# Editing a minibinder against a Ruminococcus relaxase

A phenylalanine on one of the target's helices sat at the center of this site, surrounded by side chains from all three helices of a 65-residue minibinder. The target was a relaxase/mobilisation nuclease domain-containing protein from Ruminococcus, possibly a single domain of it.

Target sequence: MEILKVIHHTQGGEKYRYTAPRYALDERKVMWQCFGVQLFDPIAIYQQMRIVSDFWGNTGKNTIFHFVISFSKEKVKDAFTAMRFTKEIFDYLLRYHQIVISIHKEDQGGSLYHAHVIMSTTNYLDGDLFEDKDENFFIIAQRIANATRSSCLLEILYSVGKTMQDTDKNQDENMNKKEGFKRIFSPQWE

Starting binder: SDEELRARFREILARLLRVGDPAFLEVFLEAQEEAYKKEGGDSPKAKYLRFFLEEAQIFIRENFR

This is the structural model for those sequences.
């Protein structure tokens, strides 16, 4: 089973925008490719994406997405295969969005290779946004299942604010937010 | 003002060249040229794109021959 995690913060901020590229491009990376951005400095990735978003007037809270694909050991046995699958899965976006793909090698039980995908929300051709809608993530999960000929578990993860640290009833006042979401997608090829 | 907008575009172009992928600068300029052709007329968006493309022409001559 393949796993897609959508790392989604309910609170925007500059820290998240720096952290996601830095994490994706840390010492665990064994293969990487950039589309519409130049790599050598993770800080410059966010800066380059922001320039385009600024041009289109899209400097709102959701300027980047972070996807993680955990490939099963049965389907992906090397970094090249992980990269090839990831490029196939994201092909419909690669021509319109600034994207970084970073392949990590780390044994996590049923998975050895993980693809980190950092994507600008802005379509650089027309300024349209990749919207924060579950249906858009369903498309990616279905493409994973089809490309790998394996079931894909979609997990949409929402951050929880620090206001949950209070021991009283403040949680009801602060947590009017979406909870985590899970769904399994099967290959459509028969 | 118009001059402030043109100054902002010069800064954007310099940032795209300085911290960006030079090949992407070419792709991005082509995309905005197509957007301008599609927009047509004298709308605020058409003016925005025209000013950007005019500054880009000057920028290209100054930085690439």
């Amino acid at each position: 089973m393949e796993i897609l995690k959508v790392i989604h913060h309910t609170q925007g901020g500059e820290k998240y925008r720096y952290t996601a590229p830095r994490y994706a491009l840390d010492e665990r990376k064994v293969m990487w490719q950039c589309f519409g951005v130049q790599l050598f400095d993770p800080i410059a990735i966010y800066q380059q994406m922001r320039i385009v978003s600024d041009f289109w007037g899209n400097t709102g809270k959701n300027t980047i997405f972070h996807f993680v694909i955990s490939f099963s050991k049965e389907k992906v046995k090397d970094a090249f295969t992980a990269m090839r699958f990831t490029k196939e899965i994201f092909d419909y976006l690669l021509r319109y969005h600034q994207i970084v793909i970073s392949i990590h090698k780390e044994d996590q039980g049923g998975s050895l290779y993980h693809a980190h995908v950092i994507m600008s929300t802005t379509n650089y051709l027309d300024g349209d946004l990749f919207e924060d809608k579950d249906e858009n993530f369903f498309i990616i999960a279905q493409r994973i299942a089809n490309a790998t000929r394996s079931s894909c578990l979609l997990e949409i993860l929402y951050s929880v604010g620090k206001t949950m640290q209070d021991t009283d009833k403040n949680q009801d006042e602060n947590m009017n937010k979406k909870e985590g979401f899970k769904r399994i997608f099967s290959p459509q090829w028969e | 003002s118009d001059e402030e907008l043109r100054a902002r575009f010069r800064e954007i172009l310099a940032r795209l060249l300085r911290v960006g992928d030079p090949a992407f600068l070419e792709v991005f300029l082509e995309a905005q040229e197509e957007a301008y052709k599609k927009e047509g007329g004298d709308s605020p968006k058409a003016k925005y794109l025209r000013f950007f493309l005019e500054e880009a022409q000057i920028f290209i001559r100054e930085n690439f021959r």

Every structure and binding change described here came from computation, and none was measured.

That phenylalanine, F55, was contacted by binder residues F9, I12, F28, Q32, Y48 and F52. Nearby, the binder's R15 and L16 lay against target I51, while its F24 reached target G36, V52, Q98 and Y124. Each variant was built on, and compared with, the best design so far, called the incumbent.

## R8N+L49D

R8N+L49D gave a predicted loss and was set aside. Binder R8 had hydrogen-bonded to the backbone of target D54, and L49 had grazed target F55. The variant could not be placed reliably. Asparagine may have been too short, or aspartate unwelcome beside an aromatic ring.

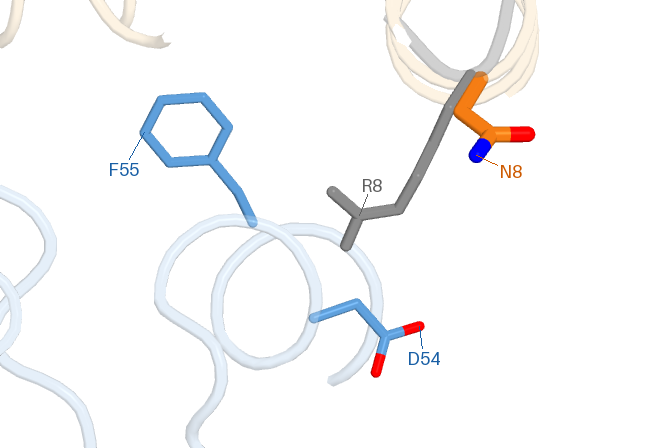
R8N, overlaid on the earlier pose near target D54 and F55, with the old side chain gray, the new one orange and target residues blue. Here and below, any dashes link polar atoms that lie close in one sampled model; a bond that most other predictions lack is treated as absent in the text.

## L29V

L29V left predicted binding essentially unchanged, so the incumbent stayed. Neither leucine nor the smaller valine made a lasting target contact from this spot on helix 2. Neighboring binder F28 picked up target V52, without evident benefit.

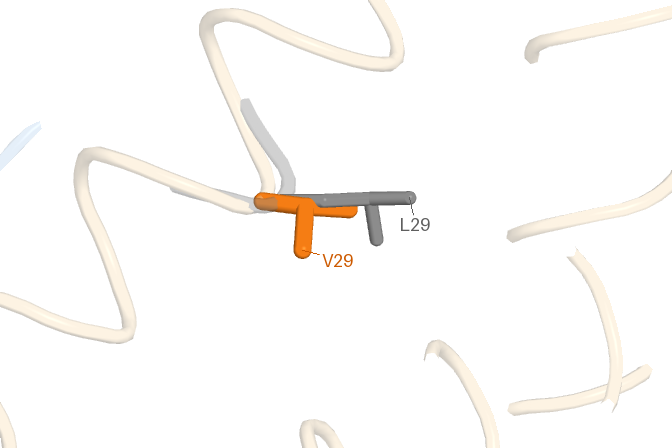
L29V, with no target residue close enough to draw.

## F24S

F24S caused a large predicted loss and was dropped. The binder's ring had rested against target G36, V52, Q98 and Y124, and with serine no dependable binding arrangement emerged. A small polar side chain probably could not replace that broad nonpolar surface.

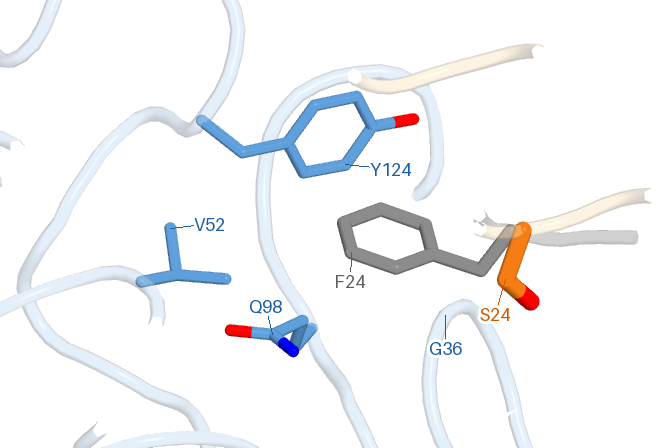
F24S, overlaid on the earlier pose beside target G36, V52, Q98 and Y124.

## R8D+F52V

With R8D+F52V, the predicted loss was large, and the pair was discarded. The binder's position became uncertain. Aspartate put a negative charge where arginine had bonded to the backbone of acidic target D54, and valine removed a ring from against target F55. Either could have been responsible.

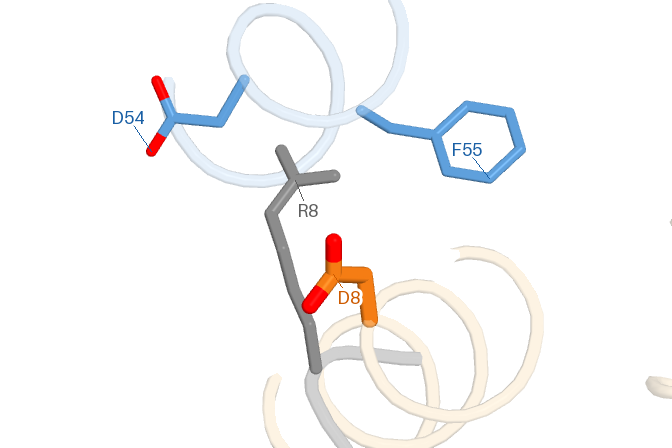
R8D near target D54 and F55.

## E11D

E11D produced a predicted gain and became the incumbent. It shortened an acidic side chain on the binder's helix 1, but neither version touched the target consistently, so the contacts did not explain the result.

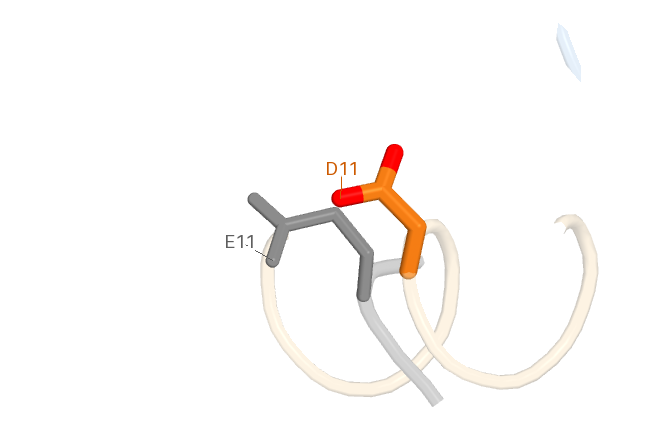
E11D, with no target residue within drawing range.

## A35L+F52Y

A35L+F52Y led to a large predicted loss and was not kept. Binder A35 had only brushed target L125, while F52 had leaned on target F55. The modelled complex became unreliable. Leucine may have crowded the target's loop, or tyrosine's hydroxyl may have suited the nonpolar contact poorly.

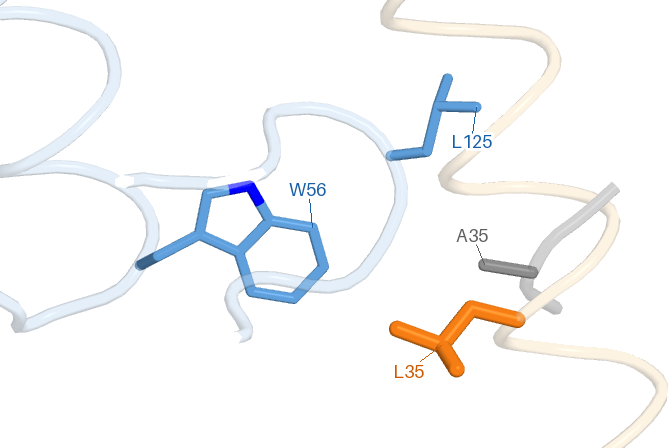
A35L beside target W56 and L125.

## R8H+K38R

R8H+K38R brought a predicted gain, and both edits were carried forward. Histidine, which can donate a hydrogen bond, preserved arginine's link to the backbone of target D54. Binder R38 just reached target L125, where lysine had made no regular contact.

Elsewhere, binder I12 gained target D54 and binder K45 gained target D126, while the binder's F24 left target G36, V52 and Q98 for Q48. The benefit could not be assigned to either edit.

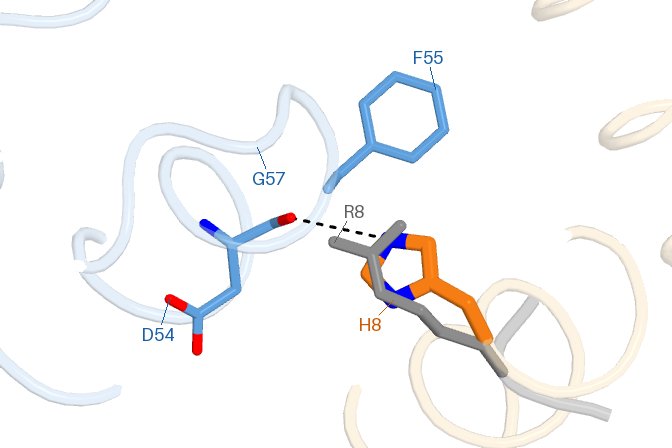
R8H near target D54, F55 and G57.

## H8R+R15E+K45Q+F52M

A large predicted loss followed H8R+R15E+K45Q+F52M, which was rejected with no trustworthy placement. Binder R15 had formed a salt bridge with target D54, K45 had touched target D126, and F52 had met target F55. Removing positive charges near those aspartates, or losing the ring, plausibly hurt. Arginine at position 8 was a weaker suspect, having served in earlier incumbents.

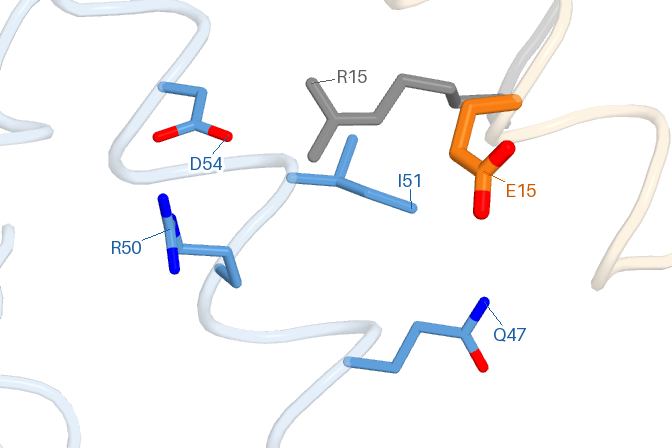
R15E, overlaid on the earlier pose near target Q47, R50, I51 and D54.

## A23G+V27W

A23G+V27W yielded a predicted gain and took over as incumbent. By then, neither original binder residue held a stable target contact. G23 skimmed target Q38, while W27 spread across target G36, Q98 and Y124, partly covering the patch that binder F24 had vacated. The broad indole ring was the likelier contributor, though it was not tested alone. Binder L49 also settled against target F55, and H8 lost its bond to target D54.

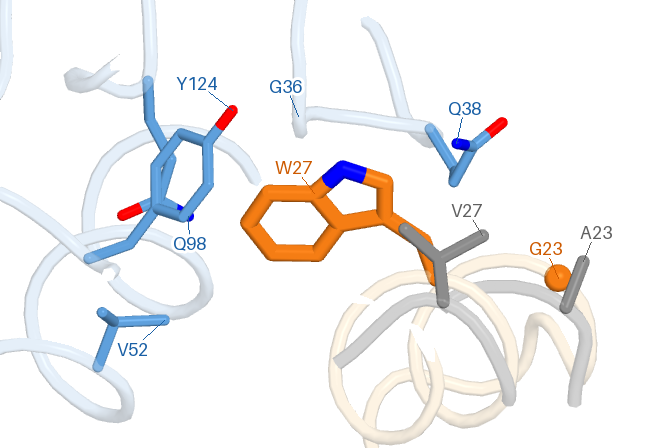
V27W and A23G with target G36, Q38, V52, Q98 and Y124.

## R15K

R15K made no appreciable predicted difference and was not adopted. Lysine still lay against target I51 but gave up arginine's packing and salt bridge with target D54, whose backbone binder H8 regained. The salt bridge therefore seemed dispensable, at least with a positive charge still nearby.

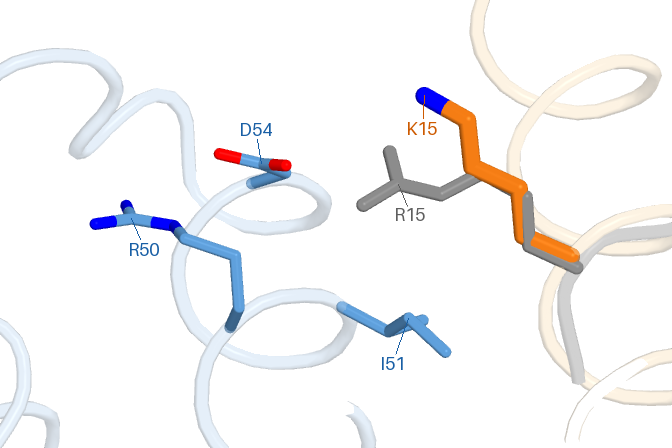
R15K beside target R50, I51 and D54.

## S1G+D21S+Q32R+E62R

S1G+D21S+Q32R+E62R registered a predicted gain, and all four edits were retained. Binder R32 did what glutamine had done, lying against target F55 and hydrogen-bonding to the backbone of target Y124. S21 only grazed target Q38, whereas aspartate had contacted both Q38 and L39. Binder positions 1 and 62 remained uninvolved.

The binder's W27, F28 and E34 gained target V52, I51 and L125, respectively, while its K45 slipped off target D126. Closer packing may have helped, as may a less negative binder facing several aspartates, but no edit was isolated.

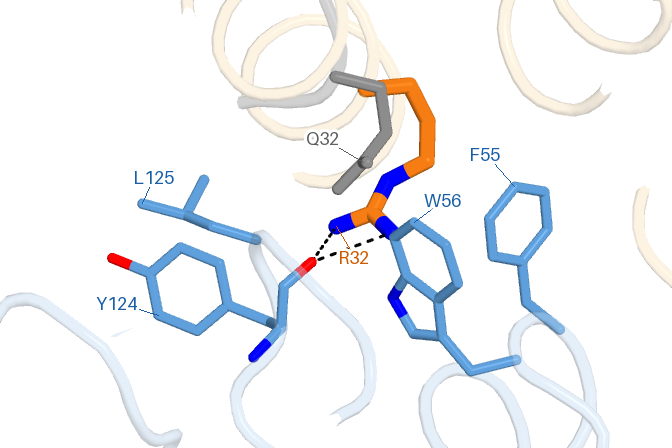
Q32R with target F55, W56, Y124 and L125.

## L16P+Y48H

For L16P+Y48H, the result was a large predicted loss, and the incumbent stood. Binder L16 had touched target I51, but proline, which tends to disrupt helices, did not. Binder Y48 had contacted target F55 and W56 and bonded to the F55 backbone, whereas the shorter histidine scarcely reached F55. The binder also shifted, and its V19 lost target Q48.

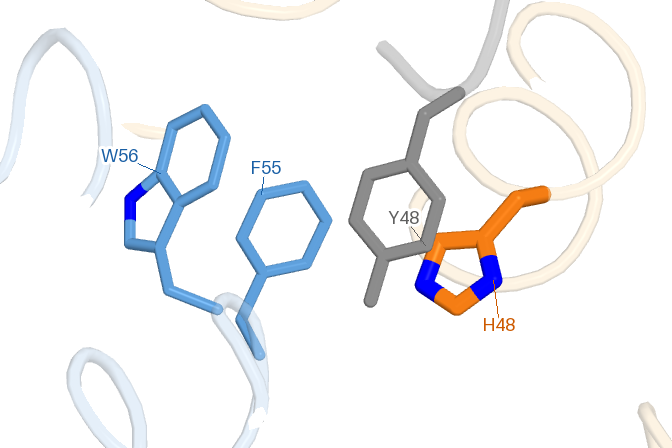
Y48H near target F55 and W56.

## H8Q+F28Y+A31Y+K45R

H8Q+F28Y+A31Y+K45R suffered a large predicted loss and went no further, with no convincing complex. In the incumbent's model, binder H8 now bonded to the backbone of target F55, and binder K45 touched target W56, bonded to the D126 backbone and formed a salt bridge with D128. Binder F28 sat against target I51, V52 and F55, and A31 against target Y124. Burying a hydroxyl at 28 or adding bulk at 31 were plausible but unproven causes.

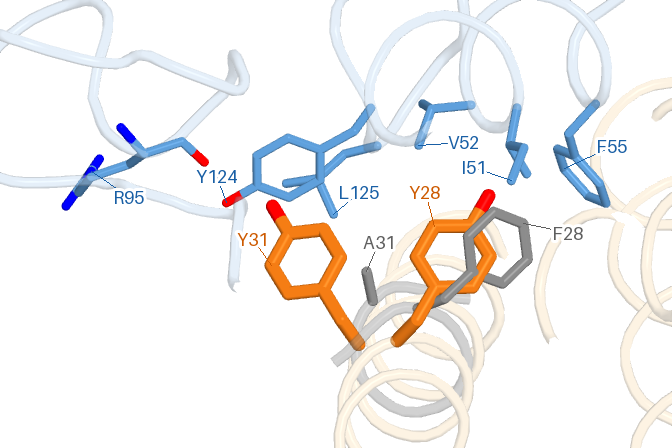
A31Y and F28Y, overlaid on the earlier pose with target I51, V52, F55, R95, Y124 and L125.

## F9R

After F9R, predicted binding stayed about level, and the edit was passed over. The binder's phenylalanine had touched target F55, while arginine found no consistent partner. Apparently, not every ring around F55 was needed.

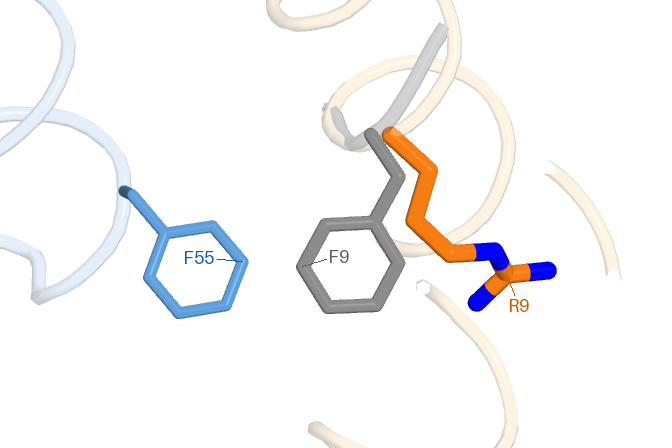
F9R near target F55.

## R15E+F24W

R15E+F24W came out as a predicted loss and was left behind. Binder E15 kept target I51 but lost the packing and salt bridge with D54. Binder W24 retained target Q48, added V37 and Q38, and bonded to the G36 backbone. Elsewhere, binder S21 bonded to target Q38, V19 traded packing on target Q48 for a backbone bond to it and contact with I51, and I12 lost target D54.

New contacts thus did not ensure improvement. Since lysine had been tolerated at 15, repulsion between glutamate and D54 was a reasonable suspect, although tryptophan could also have cost something.

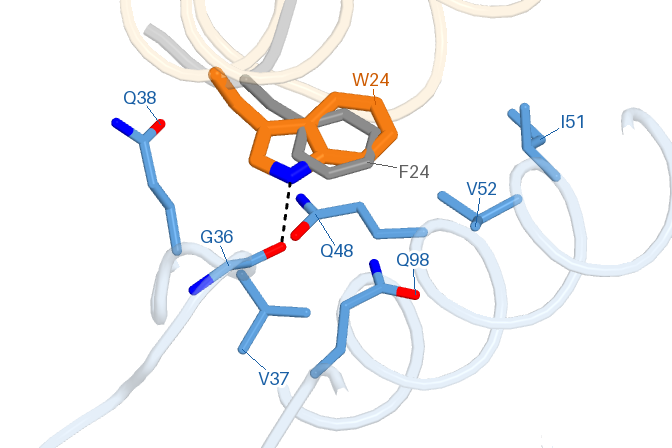
F24W with target G36, V37, Q38, Q48, I51, V52 and Q98.

## R15Q+L16Y+R32E+F52N

R15Q+L16Y+R32E+F52N ended in a large predicted loss and was discarded, its placement unresolved. The edits removed the binder's charge beside target D54, enlarged a side chain against target I51, reversed the charge by the target's Y124 backbone, and swapped a ring on target F55 for a polar amide. Their effects could not be separated.

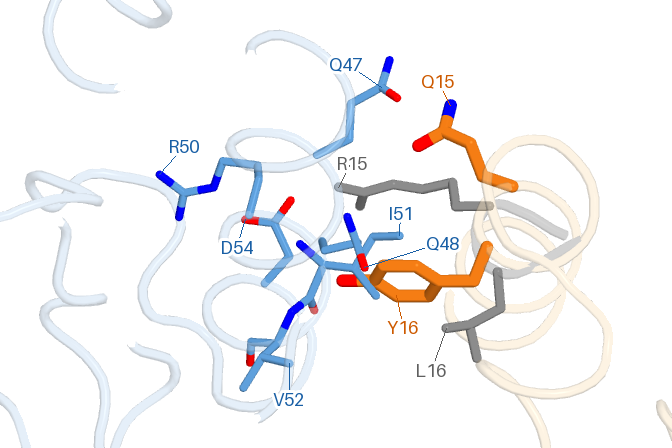
R15Q and L16Y, overlaid on the earlier pose with target Q47, Q48, R50, I51, V52 and D54.

## The resulting design

The best design carried S1G+R8H+E11D+D21S+A23G+V27W+Q32R+K38R+E62R. It showed a large predicted gain over the start, with a confidently modelled interface.

Final binder: GDEELRAHFRDILARLLRVGSPGFLEWFLEAREEAYKREGGDSPKAKYLRFFLEEAQIFIRRNFR

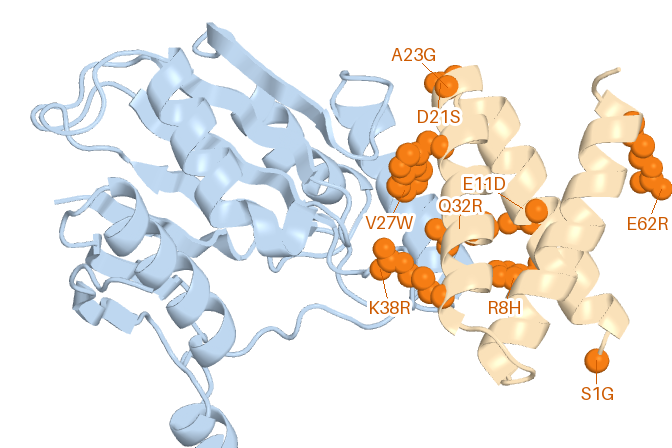
The final complex, with the target pale blue, the binder pale orange and side chains that differ from the start as orange spheres.

## What the target wants from a binder

The predictions favored a largely nonpolar collar around target F55 and neighboring I51, V52 and W56, supplied by binder I12, L16, F28, Y48, L49 and F52. Every variant replacing F52 showed a large predicted loss, though always alongside other edits, whereas F9 was replaceable. Designs with phenylalanine at binder position 24 and tryptophan at 27 fared best, together covering target Q48, G36, V52, Q98 and Y124.

Around that core, the predictions favored a positive side chain at binder position 15 near target D54, and the best design kept lysine at 45 near target D126 and D128. Histidine or arginine at binder position 8, and arginine or glutamine at 32, supplied hydrogen bonds to the target's backbone.

The clearest thing to avoid was a small polar residue at 24. Combined edits also argued, less directly, against acids at 8, 15, 32 or 49, proline at 16, a shorter ring at 48, and bulk in place of the alanines at 31 and 35.